# Mutating a nanobody against a PIN domain protein

The target is a PIN domain-containing protein from Cyclobacteriaceae.

Target sequence: MIVPDTNIWIEFFKQSDHITPQIKDLLKHRQIATLEPIFSELIYGVRTNDEKEIVLSYWRILPKLNFSLLKAAEFANSNNYLNLGIGLIDAVIIEPVISNNLKLWTLDKKISRVVDAQFLY

Starting nanobody, numbered sequentially along its chain: QVQLQESGGGLVQAGGSLRLSCAASGSIVSRYSMGWYRQAPGKQRELVAHSAFEDFGVYADSVKGRFTISRDNAKNTVYLQMNSLKPEDTAVYYCNAIRGFRRSSEDNYWGQGTQVTVSS

Structure prediction before any mutation:
């Protein structure tokens, strides 16, 4: 299972030539899971009700990981994320991916440098 | 410039079936996210089905299991197969093509709509 971050989803909805084929394949084979913080960021940024309904239609069908703000905060503290420039919201996304032994798909090099390669897509 | 034309609407008894078609000008079905929306009198337009690519569709809960969206990229056409129709499905049905989600020059095209009326 792969967890695309918010920016990957934005590239999919923009229909980027580099991202869209990979997301299509993962969706077709049911290999995508998500988190509420990711879709909350997507909803925050929609411009119209029609866009919101499209985003929500994906939210409804995708497997969703549980997450905890306090668990993520403890994880981020234990891994010294503050000194590595990784914010709490990023930790809320990273921690459930690692604890479920899944793979994070991110365009953020700061995150890619911190997260062990076994948890990166 | 993209033009969308719906067809296949009409009057049908409850439990019946209809197949809506959306013919697009230009070769856009392969490059756009395609959708079907509906609007009943006095209500907001609502999403019925959405397809980002061939062989993939997401649906409103009210139509899941009864409606199927499909696309034929070679014919530049999108379909909505509607089975087990209920009076609550009575609405004008609109085809939509969208690309460039969050782009400043939104590529968002709508058809004229086709009436579906389901009698009990």
């Amino acid at each position: 299972m792969i967890v695309p971050d918010t920016n990957i989803w934005i590239e999919f909805f923009k229909q980027s030539d580099h991202i869209t084929p990979q997301i299509k394949d993962l969706l077709k084979h049911r290999q995508i899971a998500t988190l509420e913080p990711i879709f909350s960021e997507l909803i925050y940024g929609v411009r119209t009700n029609d866009e919101k309904e499209i985003v929500l239609s994906y939210w409804r069908i995708l497997p969703k990981l549980n997450f905890s703000l306090l668990k993520a905060a403890e994880f981020a503290n234990s891994n010294n994320y503050l000194n590595l420039g990784i914010g709490l919201i990023d930790a809320v996304i990273i921690e459930p991916v690692i604890s479920n032994n899944l793979k994070l798909w991110t365009l953020d090099k700061k995150i890619s440098r911190v997260v062990d390669a076994q948890f990166l897509y | 410039q993209v033009q969308l034309q719906e067809s296949g609407g009409g009057l049908v008894q409850a439990g019946g079936s209809l197949r809506l078609s959306c013919a697009a000008s230009g070769s856009i079905v392969s490059r756009y996210s395609m959708g079907w929306y509906r609007q009943a009198p006095g209500k907001q337009r609502e999403l019925v089905a959405h397809s980002a690519f061939e062989d993939f569709g997401v649906y409103a809960d009210s139509v899941k299991g009864r409606f199927t969206i499909s696309r034929d990229n070679a014919k530049n056409t999108v379909y909505l197969q509607m089975n087990s129709l209920k009076p609550e499905d009575t609405a004008v049905y609109y085809c939509n093509a969208i690309r460039g989600f969050r782009r400043s020059s939104e590529d968002n095209y709508w058809g004229q709509g086709t009436q579906v009326t389901v009698s009990s």

All structures and effects described here are computed predictions about the interface, not measurements.

## Phe101His and Glu106Arg

The starting nanobody, our first reference, has no reliable placement on the target, so its CDR3 residues Phe101 and Glu106 have no known partners. What follows from a more polar ring and a reversed charge? The prediction is essentially unchanged, and the placement stays uncertain.

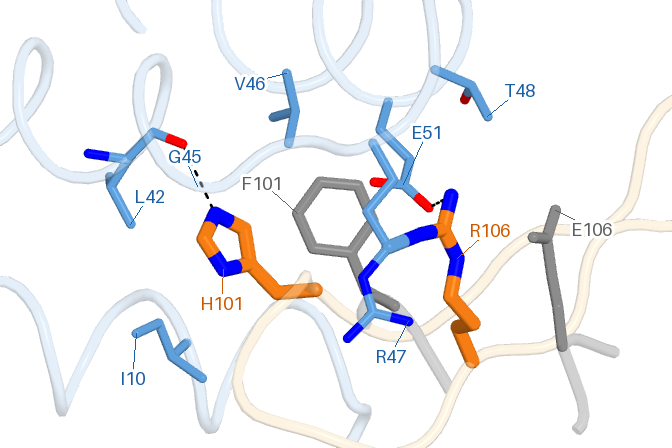
Phe101His and Glu106Arg with target Leu42, Val46 and Arg47, showing old side chains in gray, new ones in orange and target residues in blue. These views use one predicted model apiece and draw its polar contacts as dashes; the text goes by what most predictions agree on, which may be fewer bonds.

## Phe53Gln

Phe53 in CDR2 likewise has no assignable contacts. How does an amide compare with its aromatic ring? The variant comes out behind in the prediction. Losing hydrophobic surface may matter, but no dependable model shows where.

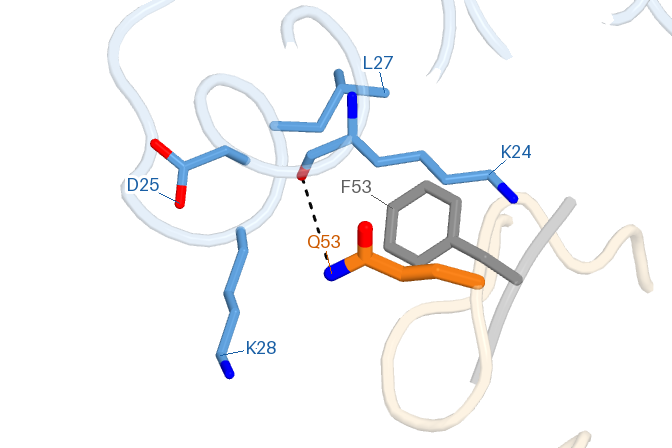
Phe53Gln with target Lys24, Leu27 and Lys28.

## Ser104Thr

Does adding a methyl group to Ser104, another unplaced CDR3 residue, matter? The predicted effect is neutral. Thr104 makes no consistent contact with the target, and the reference stays.

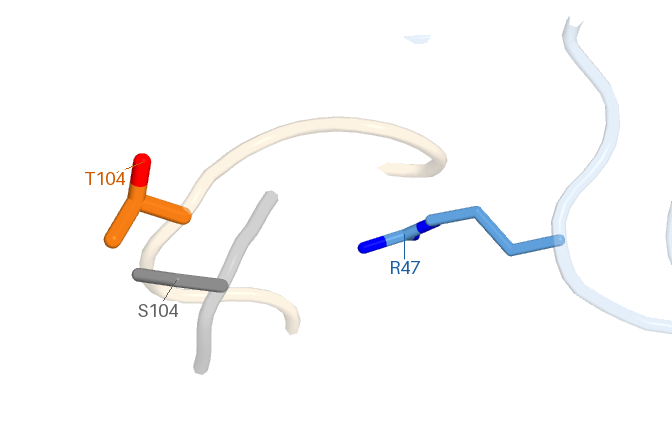
Ser104Thr with target Arg47.

## Arg31Lys

Arg31 in CDR1 has no established partner. What if lysine carries its positive charge instead? The variant comes out level in the prediction, with its position on the target still unresolved.

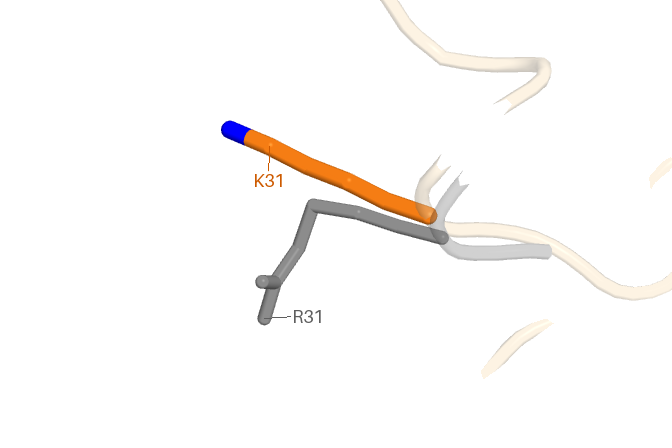
Arg31Lys, with no target residue close enough to draw.

## Arg31Lys, Ala52Val and Asp107Tyr

What if that lysine comes with a larger residue 52 in CDR2 and an aromatic in place of Asp107 in CDR3, all sites without known contacts? The combination is predicted to destabilize the complex. Arg31Lys was neutral alone, so suspicion falls on the other two, though no contacts explain the loss.

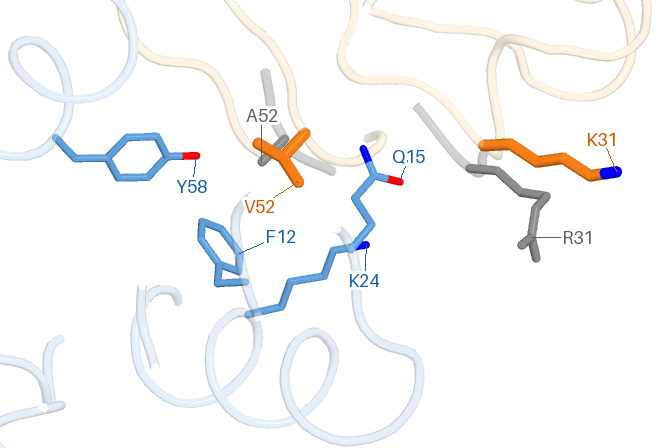
Ala52Val and Arg31Lys with target Phe12, Gln15 and Tyr58.

## Phe101Thr

Can a small, polar threonine stand in for the still unplaced Phe101? It falls behind in the prediction. The placement remains uncertain, so a need for a large side chain here is only a guess.

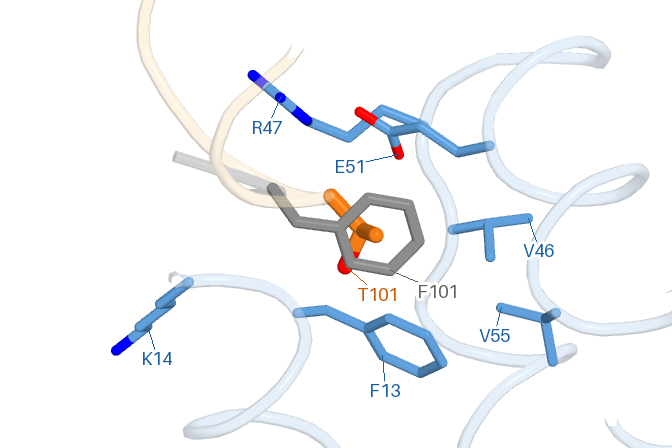
Phe101Thr with target Phe13, Lys14 and Val46.

## Arg31His and Phe53Tyr

Neither Arg31 nor Phe53 has a defined partner. How does the nanobody fare with an imidazole at one and an added hydroxyl at the other? The pair is predicted to destabilize the complex. No reliable contacts emerge to show which mutation is responsible.

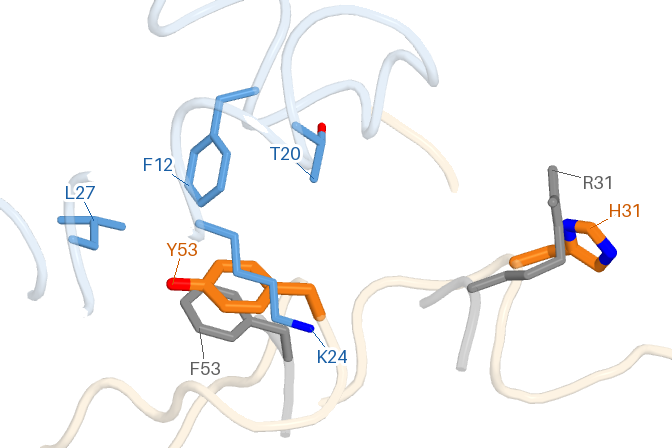
Phe53Tyr and Arg31His with target Phe12, Lys24 and Leu27.

## Arg102Asp

Arg102 in CDR3 also lacks assignable contacts. What does reversing its charge do? This mutation is predicted to stabilize the complex greatly, and the variant becomes the reference.

The nanobody now has a credible placement, with the backbone of Asp102 hydrogen bonding to Arg47 in a target loop. The old arginine may have been repelled by that positive residue. Since the new bond uses the backbone, removing the positive charge may matter more than adding a negative one.

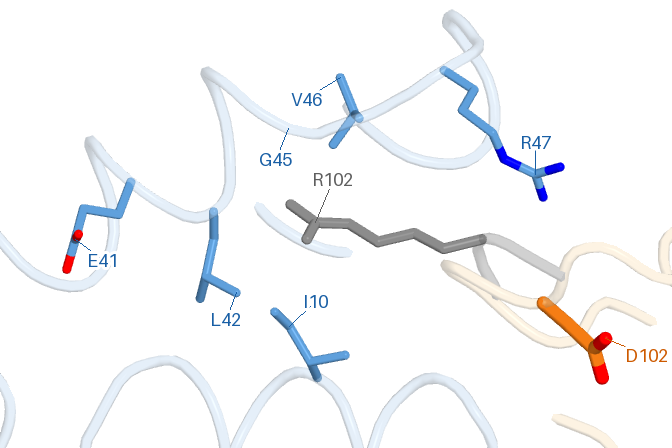
Arg102Asp with target Gly45, Val46 and Arg47.

## Gly100Asp and Asp102Tyr

In CDR3, Gly100 shares a backbone hydrogen bond with target Phe13, while Asp102 bonds to target Arg47. What happens with an acid at 100 and an aromatic at 102? The variant trails the reference in the prediction.

Tyr102 lies against target Ile10, Phe13, Leu42, Gly45 and Val46 and bonds to the Leu42 backbone. However, Asp100 only grazes target Phe13 and Lys14, and binder Phe101 loses target Val46 and Val55. The lost backbone pairing and disturbed phenylalanine plausibly outweigh the new packing.

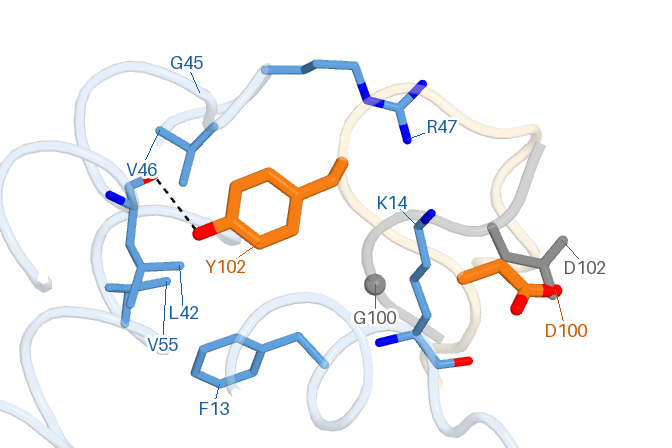
Asp102Tyr and Gly100Asp with target Phe13, Leu42 and Val46, the old binder laid onto the new pose.

## Ala52Thr, Phe56Tyr and Asp102Gly

In CDR2, Ala52 rests on target Phe12, and Phe56 on target Leu27 and Tyr58. What if both gain hydroxyls while Asp102, bonded to target Arg47, becomes glycine? The predicted result is a strongly destabilized complex.

The nanobody loses its reliable placement. Polar groups may suit those hydrophobic contacts poorly, or glycine may loosen CDR3; this variant cannot separate the two.

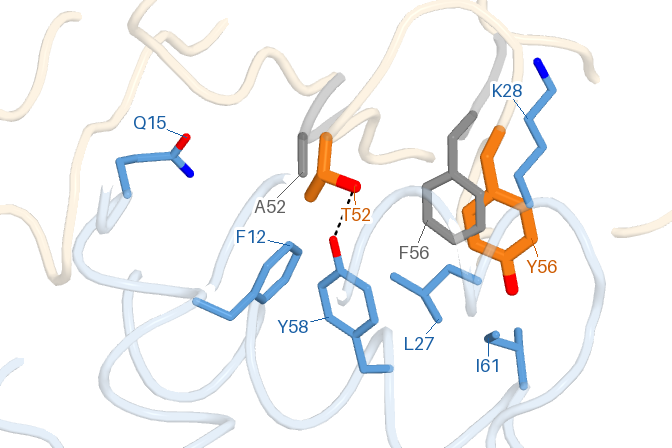
Ala52Thr and Phe56Tyr with target Phe12, Leu27 and Tyr58.

## Arg99Lys and Asp102Leu

Arg99 in CDR3 lies against target Gln15. What comes of shortening it to lysine while leucine replaces Asp102, the partner of target Arg47? The two designs roughly tie in the prediction, so the reference stays.

Lys99 only brushes Gln15. Leu102 meets target Phe13 and Val46, while binder Phe101 loses Val46. Gains and losses seem to cancel, suggesting that position 102 need not be acidic.

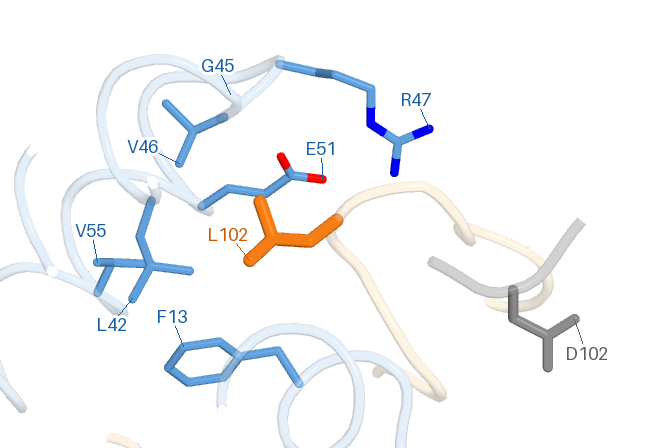
Asp102Leu with target Phe13, Val46 and Arg47, the old binder laid onto the new pose.

## Asp55Glu, Val58Ile and Gly100Leu

In CDR2, Asp55 forms a salt bridge with target Lys28, and Val58 touches target Ser57 and Ile61. Gly100 pairs with the backbone of target Phe13. What does enlarging all three do? The variant comes out far ahead in the prediction and becomes the reference.

Glu55 keeps the salt bridge, and Ile58 also reaches target Tyr58. Leu100 keeps the backbone bond and adds side-chain contact with target Phe13, Glu51 and Ile54. Binder Tyr59 gains a backbone bond to target Arg60. Burying more surface while preserving polar bonds probably explains the gain, though no single mutation can be credited.

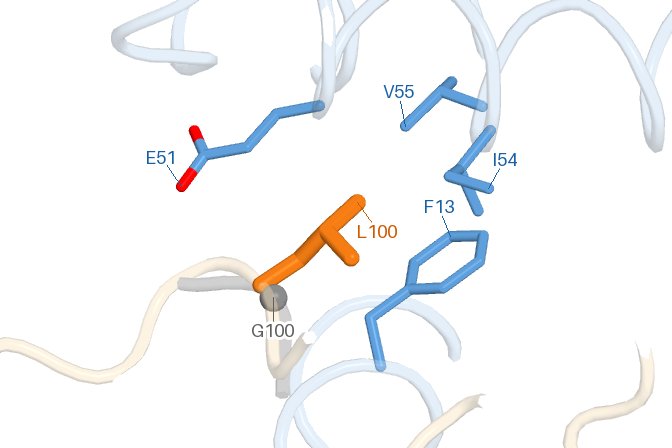
Gly100Leu with target Phe13, Glu51 and Ile54.

## Ser33Ala

Ser33 in CDR1 makes only glancing contact with target Gln15. What does removing its hydroxyl do? The mutation is predicted to destabilize the complex.

Ala33 grazes Gln15 just as serine did. Elsewhere, binder His50 switches its hydrogen bond from target Ser57 to Tyr58, and binder Asn108 loses its bond to target Asp50 while other bonds form. These shifts do not clearly explain the outcome.

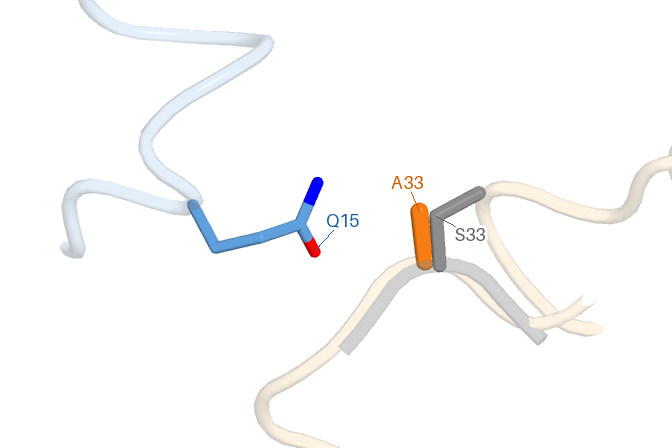
Ser33Ala with target Gln15.

## Ser33His, Ile58Gly and Phe101Trp

Ser33 skims target Gln15, Ile58 covers target Ser57, Tyr58 and Ile61, and Phe101 nestles among target Ile10, Phe13, Lys14, Leu42, Gly45 and Val46. What if positions 33 and 101 grow while 58 loses its side chain? The prediction puts this variant far behind.

His33 gains hydrogen bonds to target Gln15 and Tyr58, and Trp101 adds target Val55. But Gly58 has no lasting contact, and the binder's Glu55 salt bridge and Tyr59 backbone bond disappear. Weakened CDR2 anchoring is a likely cause, although the larger rings could also crowd the interface.

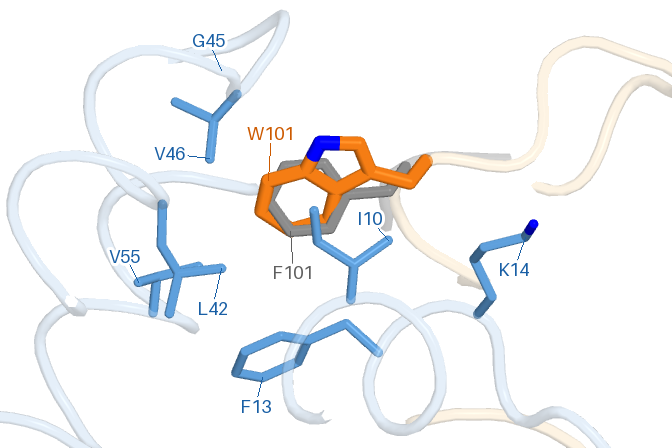
Phe101Trp with target Phe13, Leu42, Val46 and Val55.

## Ala52Pro

Ala52 sits against target Phe12. How does a rigid proline do there? It is predicted to stabilize the complex, giving a new reference.

Pro52 keeps the Phe12 contact. In the binder's framework, Tyr37 and Leu47 gain hydrogen bonds to target Asp50 and Glu53, while some packing by Phe56 and Leu100 is lost. The same bonds appeared with Ser33Ala, so they cannot be the whole explanation. Proline may hold CDR2 in a suitable shape.

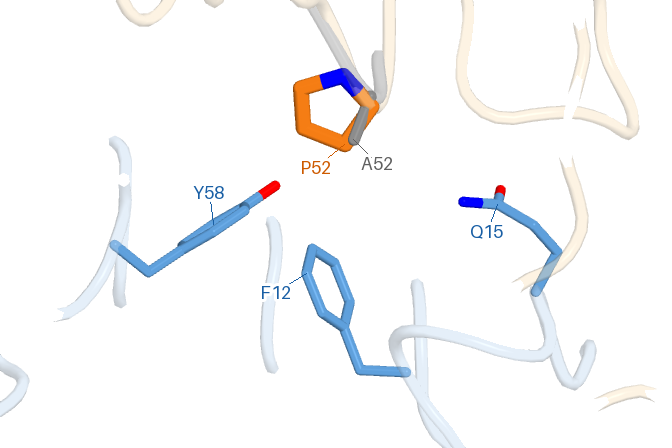
Ala52Pro with target Phe12, Gln15 and Tyr58.

## Ser33Ala and Gly57Gln

Ser33 lightly touches target Gln15, and Gly57 in CDR2 has no consistent partner. What happens when both change on the reference carrying Pro52? The variant comes out ahead in the prediction and is carried forward.

Ala33 still grazes Gln15, and Gln57 finds no partner. Instead, binder Glu55 leans on target Lys28, binder Phe56 reaches target Ile61, and framework Asp61 forms a salt bridge with target Arg60. The effect looks indirect. Ser33Ala alone lost ground earlier, so Gln57 or the Pro52 background may account for the difference.

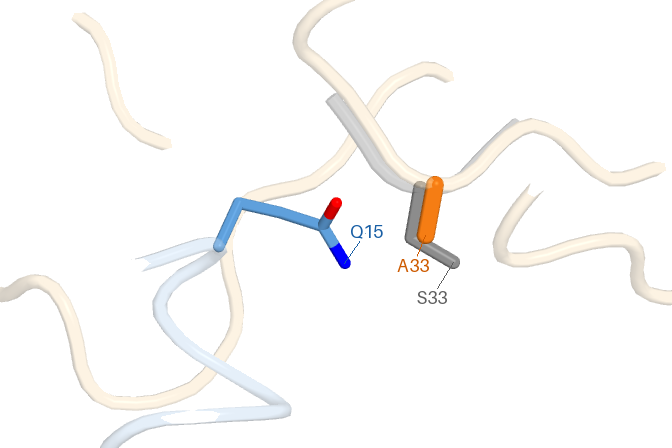
Ser33Ala with target Gln15.

## What this target wants from a binder

The best design overall carries Ser33Ala, Ala52Pro, Asp55Glu, Gly57Gln, Val58Ile, Gly100Leu and Arg102Asp, and comes out far ahead of the start in the prediction.

Final sequence: QVQLQESGGGLVQAGGSLRLSCAASGSIVSRYAMGWYRQAPGKQRELVAHSPFEEFQIYADSVKGRFTISRDNAKNTVYLQMNSLKPEDTAVYYCNAIRLFDRSSEDNYWGQGTQVTVSS

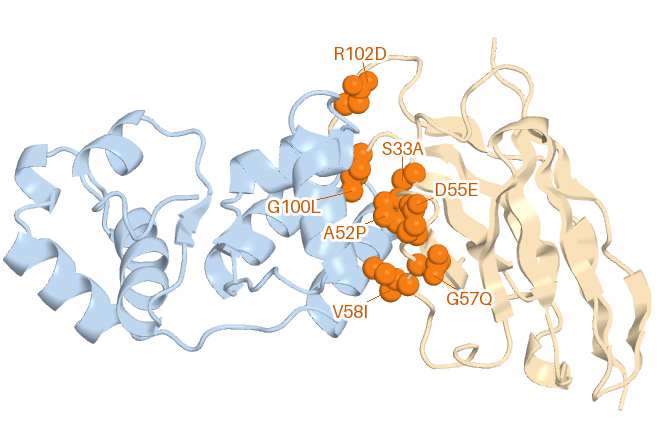
The whole final complex, with the target pale blue, the binder pale orange and side chains that differ from the start as orange spheres.

The predictions favor a hydrophobic core in CDR3. Leu100 pairs its backbone with target Phe13 and Lys14 while covering Ile54, and an aromatic Phe101 sits among target Ile10, Phe13, Leu42 and Val46. Beside them, binder Asp107 forms a salt bridge with target Arg47, and position 102 does well with aspartate, or with leucine alongside Lys99.

In CDR2 they favor nonpolar side chains against the target's helices: Pro52 on Phe12, Phe53 on Phe12 and Leu27, Phe56 on Leu27 and Ile61, and Ile58 on Tyr58 and Ile61. Complementary charges line the edges, with binder Glu55 beside target Lys28, and framework Arg45 and Asp61 bridging to target Asp50 and Arg60.

They argue against arginine at binder position 102 and against trading Phe53 for glutamine or Phe101 for threonine. Less certainly, because those mutations came in groups, they disfavor aspartate at 100, glycine at 58 or 102, and added hydroxyls on the hydrophobic face of CDR2.